Tuning an antibody against a YgiT-type zinc finger protein

The target is a YgiT-type zinc finger domain protein from Oscillospiraceae, possibly one domain of a longer chain. Its binding site combines an aromatic loop near the N-terminus, neighbouring strands and an acidic helix.

Target sequence: MGCFFCKGTLKNSFTNHVVNLQNCIIIIKNVPCEECTQCGETFYSDDVAEQLEEIVNKFKKMVRDVAIFDYANMVA

Starting antibody Fv: VH: QVHLVQSGSELKKPGASVKVSCKASGYTFTNNPIKWVRQAPGQGLEWMGWIYVPRDIPAYAQGFTGRFVFSLDTSVDTAFLEISSLKTEDTGIYYCATDAENVTGSATFFFGNNEVWGRGTLVTVSS VL: QSVLTQPPSASGTPGQSVNISCSGSSSIIRSNNVYWYQQLPGTAPKLLIYRNKKRASGVPDRFSGSKSDTSASLAISGLRSEDEADYYCATFDKSDHTWLFGGGTKLTVL

The structures here are computed rather than measured, so every effect on binding is a prediction. Antibody residues are labelled VH or VL and numbered sequentially along each chain. Each step mutates the baseline, the best design so far.

1. Are valine in place of VH Tyr52 and aspartate in place of VL Asn33 tolerated without loss of affinity? Prediction: yes, with affinity about unchanged, so the baseline stays. The valine still lies against target Phe5 and Glu41 but cannot hydrogen-bond to the latter. The aspartate gives up a hydrogen bond to target Asp46, suggesting that neither bond is essential.

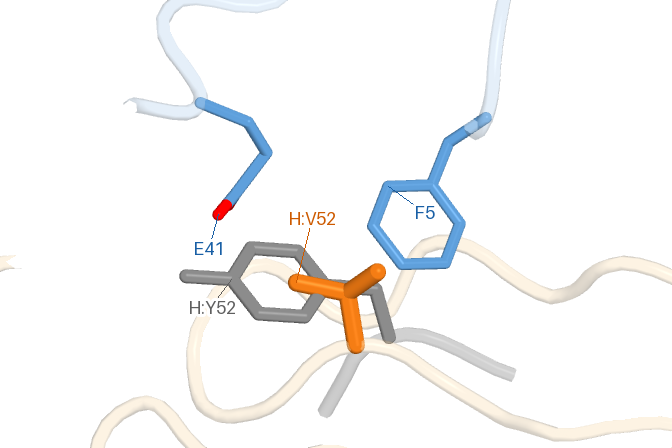
Valine in place of VH Tyr52 by target Phe5 and Glu41, with the old side chain gray, the new orange and target residues blue. Only one of the repeated predictions is pictured each time, with dashes for its possible hydrogen bonds; some don't hold up in repeat predictions, and the text doesn't count them.

2. Are tryptophan in place of VH Tyr52 and valine in place of VH Ile57 likely to harm binding? Prediction: no, they are likely neutral, and neither is kept. Tryptophan retains target Phe5 but loses Glu41, while valine grazes Phe5 as isoleucine does. A larger ring brings no evident advantage.

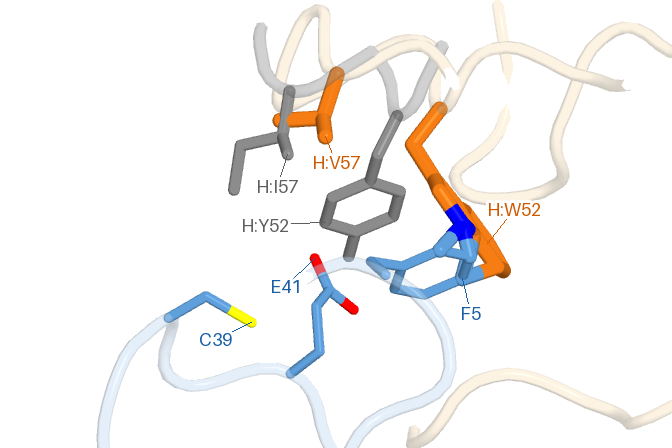
Tryptophan in place of VH Tyr52 and valine in place of VH Ile57, with target Phe5, Cys39 and Glu41.

3. Can I order lysine in place of VH Ile57 and serine in place of VH Thr108 without worrying about losing binding? Prediction: yes, binding should hold steady. Serine newly meets target Phe43 and hydrogen-bonds to the Tyr44 backbone. However, lysine finds no stable partner and VH Phe110 leaves target Phe4, perhaps cancelling the gain. The baseline stands.

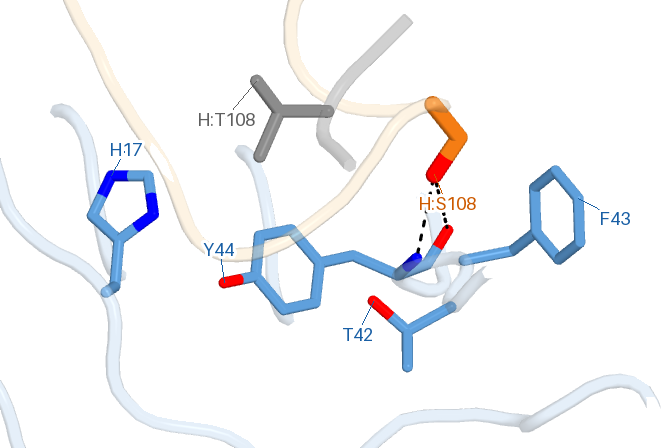
Serine in place of VH Thr108, with target His17, Thr42, Phe43 and Tyr44.

4. Do leucine in place of VH Val103, serine in place of VH Thr104 and phenylalanine in place of VH Gly105 strengthen or weaken the complex? Prediction: they do neither, and are set aside. The antibody shifts, and the new residues only skim the target. Backbone hydrogen bonds to target Val18 and Asn20 disappear, possibly offset by fresh contacts with Cys39 and Ala49.

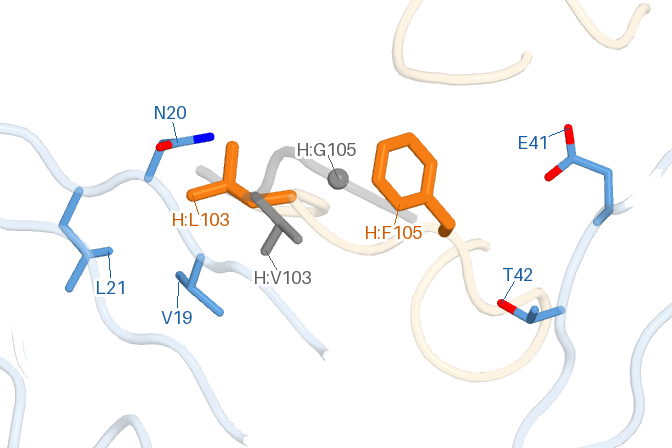
Phenylalanine in place of VH Gly105 and leucine in place of VH Val103, with target Val19, Asn20, Glu41 and Thr42.

5. Is it true that alanine in place of VH Thr104, glutamine in place of VH Gly105 and leucine in place of VH Ala107 would leave binding unaffected? Prediction: yes, essentially, so the baseline remains. Glutamine reaches target His17 and leucine settles against Phe43, but the backbone bonds to Val18 and Asn20 are again lost. This looks like an even trade.

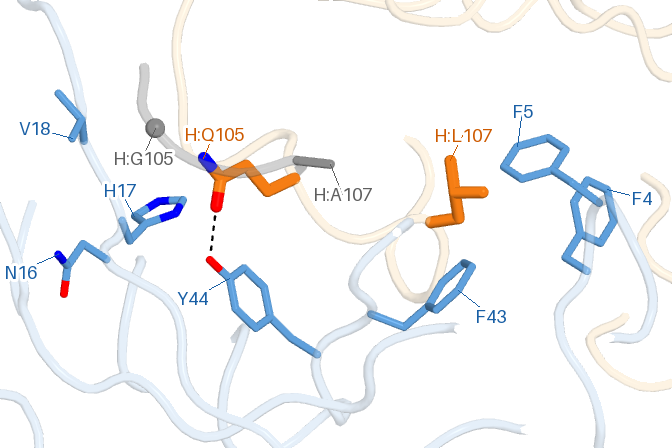
Leucine in place of VH Ala107 and glutamine in place of VH Gly105, with target His17, Val18 and Phe43.

6. Are tyrosine in place of VH Ser106 and tryptophan in place of VL His97 tolerated without loss of affinity? Prediction: yes, with similar affinity, and neither carries forward. Tyrosine adds target Phe43 to the existing Tyr44 contact, and tryptophan meets Phe4 and Phe43. Meanwhile the antibody moves, separating VH Trp50 from target Phe5 and VH Tyr52 from target Glu41.

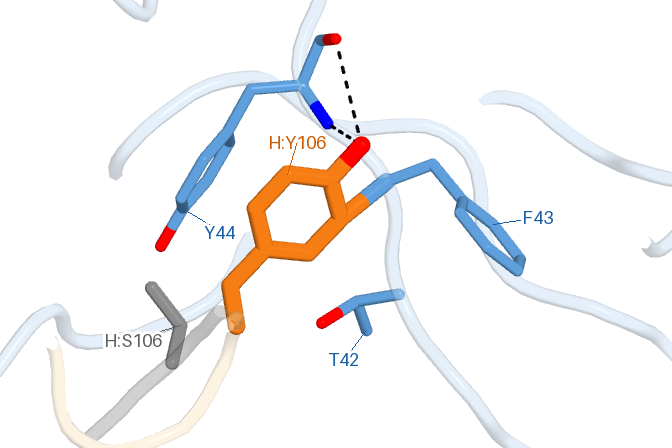
Tyrosine in place of VH Ser106 by target Thr42, Phe43 and Tyr44, with the old antibody overlaid on the new pose.

7. Are phenylalanine in place of VH Val103 and glutamine in place of VH Ser106 likely to be harmful? Prediction: no, binding is likely unchanged, as is the baseline. Phenylalanine adds target Val19 and glutamine adds Thr42. Possibly balancing this, VH Phe109 and VH Phe110 release target Phe5 and Phe4, respectively.

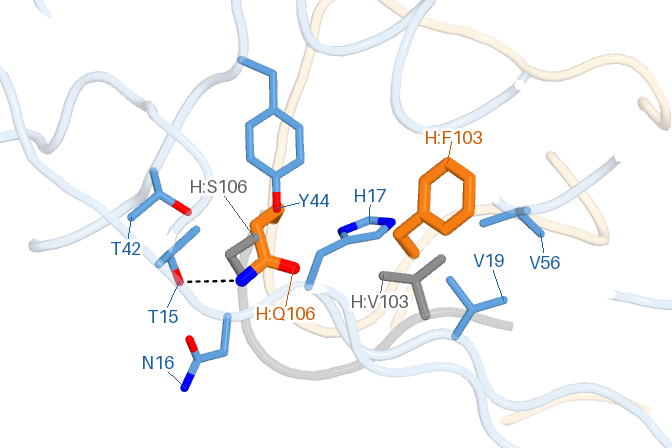
Glutamine in place of VH Ser106 and phenylalanine in place of VH Val103, with target His17, Val19, Thr42 and Tyr44.

8. Can I order glycine in place of VH Asp56, proline in place of VH Ala107 and serine in place of VH Thr108 without losing binding? Prediction: yes, binding should stay level, and the baseline holds. Proline rests against target Phe5 and Phe43, while the glycine and serine make no lasting contact. VL Arg51 loses its salt bridge to target Glu50.

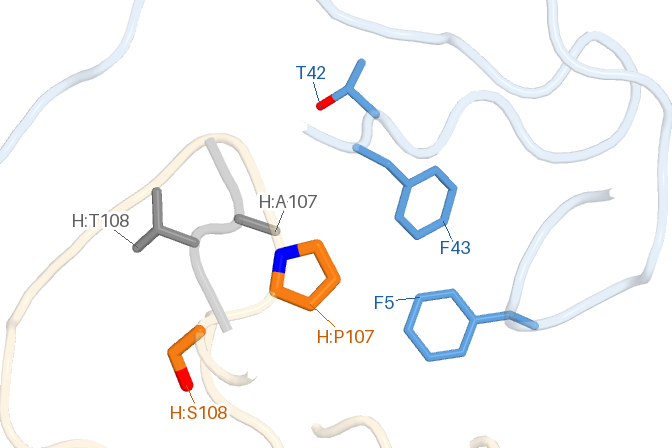
Proline in place of VH Ala107 and serine in place of VH Thr108, with target Phe5, Thr42 and Phe43.

9. Do valine in place of VH Pro33 and proline in place of VH Phe110 strengthen or weaken the complex? Prediction: neither, so both are dropped. Valine preserves the hydrophobic contact with target Phe5, whereas proline abandons Phe4. The ring of VH Phe110 seems dispensable, perhaps because VL Phe92 also covers target Phe4.

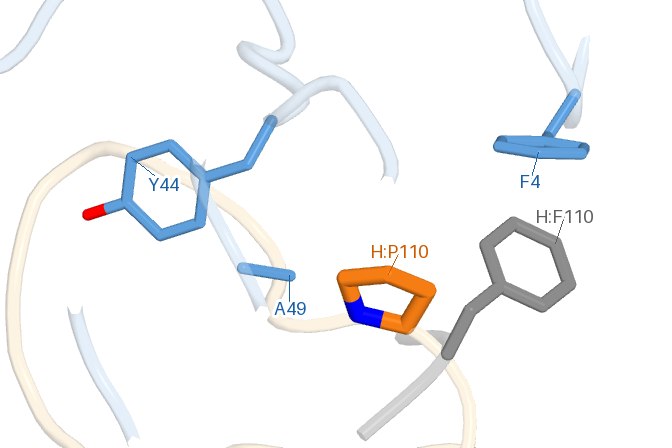
Proline in place of VH Phe110, with target Phe4, Tyr44 and Ala49.

10. Is it true that proline in place of VH Ala107 and serine in place of VL Asp93 would leave binding unaffected? Prediction: yes, essentially, and neither is adopted. Proline again meets target Phe5 and Phe43, but the antibody shifts and contacts elsewhere with Phe4, His17 and Ala49 lapse. VL position 93 has no steady partner before or after.

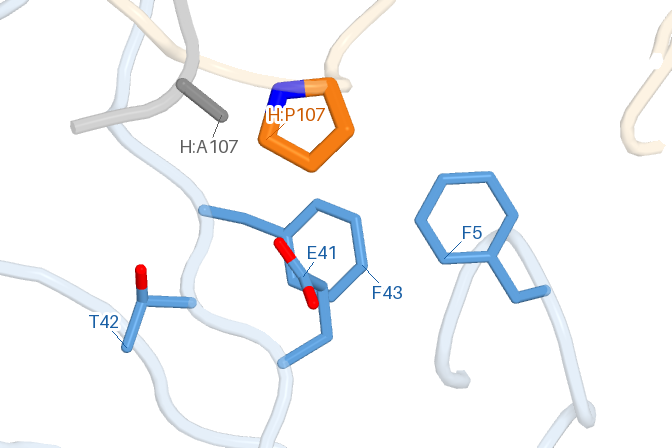
Proline in place of VH Ala107, with target Phe5, Glu41, Thr42 and Phe43.

11. Are alanine in place of VH Tyr52, threonine in place of VH Val103 and tryptophan in place of VH Gly112 tolerated without loss of affinity? Prediction: yes, and affinity even improves greatly, making this the new baseline. Alanine keeps target Phe5 and Glu41 without the hydrogen bond. Its small size may let its neighbours approach, since VH Arg55, Ile57 and Ala59 now meet target Gly40, Cys39 and Phe5, respectively. Threonine keeps target His17 and adds Val19, while tryptophan has no consistent contact. VL Arg51 loses its salt bridge to target Glu50. No single mutation can take the credit.

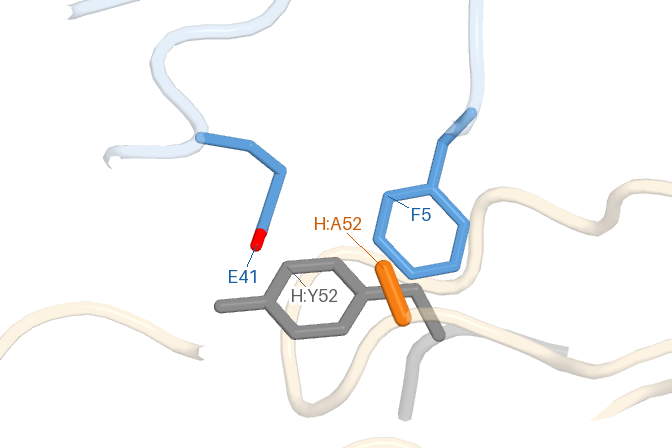
Alanine in place of VH Tyr52, with target Phe5 and Glu41.

12. Are tryptophan in place of VH Ser106 and arginine in place of VH Asn113 likely to harm binding? Prediction: yes, severely, so both are discarded. Serine only brushes target Thr42 and Tyr44, whereas tryptophan contacts Asn16 and makes a backbone hydrogen bond to Thr42. Arginine, like asparagine, scarcely reaches target Glu53. These contacts do not explain the drop.

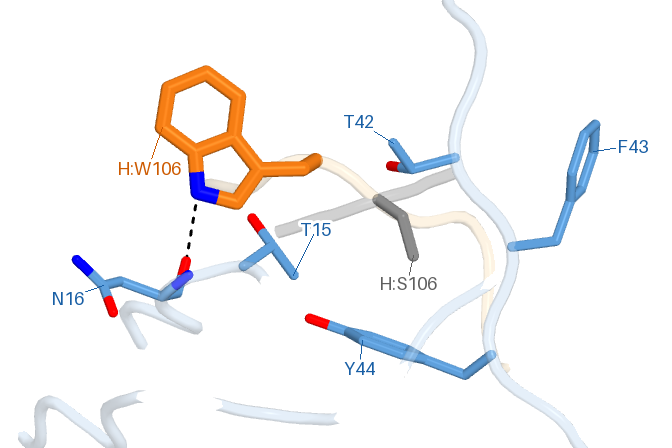
Tryptophan in place of VH Ser106, with target Asn16, Thr42 and Tyr44.

13. Can I order tyrosine in place of VH Trp50 and methionine in place of VH Phe109 without risking binding? Prediction: yes, binding should hold, and the baseline is unchanged. Tyrosine covers target Phe4 and Phe5 as tryptophan does, suggesting that either ring serves. Methionine exchanges target Phe4 for Tyr44 and Ala49.

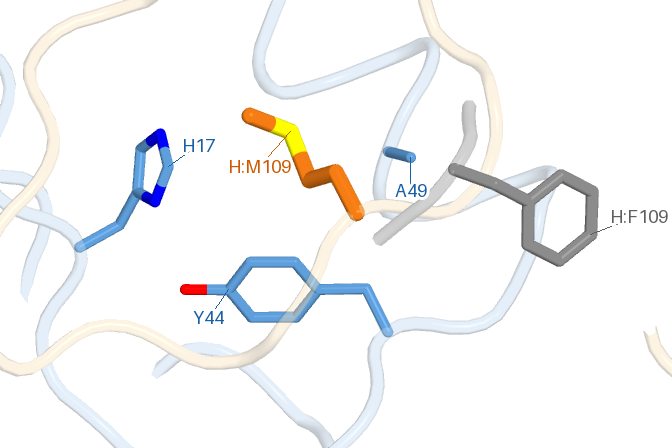
Methionine in place of VH Phe109, with target His17, Tyr44 and Ala49.

14. Do glycine in place of VH Asn113 and proline in place of VL Asn33 strengthen or weaken the complex? Prediction: they strengthen it, and both join the baseline. Proline sits against target Asp46, which asparagine only grazes in the preceding baseline. Glycine has no stable contact, but its flexibility may help the loop settle. VH Trp112 gains target Tyr44, VL Arg51 recovers its salt bridge to target Glu50, and VL His97 hydrogen-bonds to the target Gly2 backbone. Either mutation, or both, could be responsible.

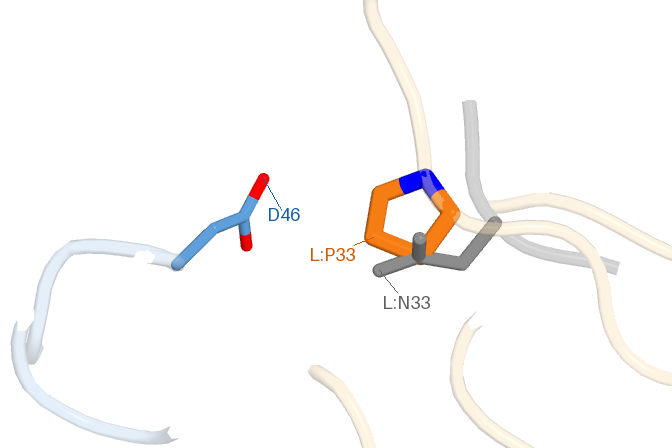
Proline in place of VL Asn33, with target Asp46.

15. Is it true that phenylalanine in place of VH Ala52, glutamate in place of VL Arg51 and tryptophan in place of VL Phe92 would leave binding unaffected? Prediction: no, binding would drop sharply, so the baseline stays. The complex cannot be modelled reliably, leaving the new contacts unknown. Glutamate may repel target Glu50, the arginine's partner, and the larger side chains may crowd target Phe5 and Phe4.

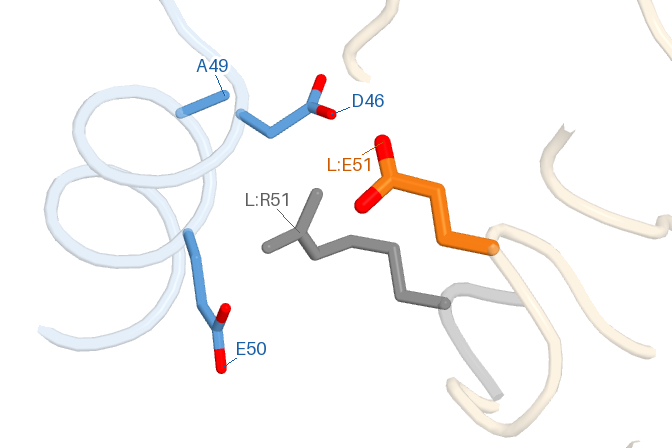
Glutamate in place of VL Arg51, with target Asp46, Ala49 and Glu50.

The best design comes from step 14 and carries VH Ala52, Thr103, Trp112 and Gly113, plus VL Pro33. It is predicted to bind far better than the starting antibody, with moderate confidence in the modelled interface.

Final design: VH: QVHLVQSGSELKKPGASVKVSCKASGYTFTNNPIKWVRQAPGQGLEWMGWIAVPRDIPAYAQGFTGRFVFSLDTSVDTAFLEISSLKTEDTGIYYCATDAENTTGSATFFFWGNEVWGRGTLVTVSS VL: QSVLTQPPSASGTPGQSVNISCSGSSSIIRSNPVYWYQQLPGTAPKLLIYRNKKRASGVPDRFSGSKSDTSASLAISGLRSEDEADYYCATFDKSDHTWLFGGGTKLTVL

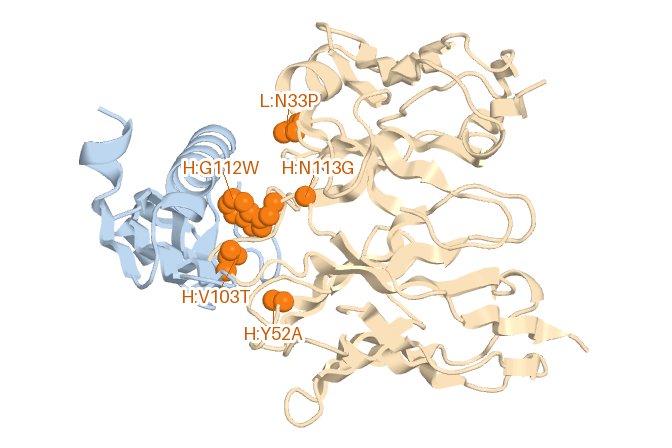
The final complex, with the target pale blue, the antibody pale orange and side chains that differ from the start as orange spheres.

What does this target want? The predictions favor hydrophobic cover for its Phe4 and Phe5, supplied by aromatic rings at VH 50 and VL 92 alongside VH Pro33, Ile57, Ala59 and Phe109. Alanine fits at VH 52, though its benefit is never isolated. Along the target's strand, VH Asn102 and Thr104 make backbone hydrogen bonds while VH Thr103 meets target His17 and Val19. In the final model, the large ring of VH Trp112 spans target His17, Tyr44, Ala49 and Leu52, a patch initially held by VH Phe111.

Around the acidic residues, the predictions favor positive partners: VH Arg55 for target Glu41, VL Lys94 for target Asp46, and VL Arg51 and Lys54 for the target helix bearing Glu50 and Glu53. They also favor VL Pro33 together with VH Gly113. They argue against pairing VH Trp106 with Arg113, and against an acid at VL 51 combined with extra bulk at VH 52 and VL 92. New contacts that come at the cost of existing ones usually bring no predicted gain.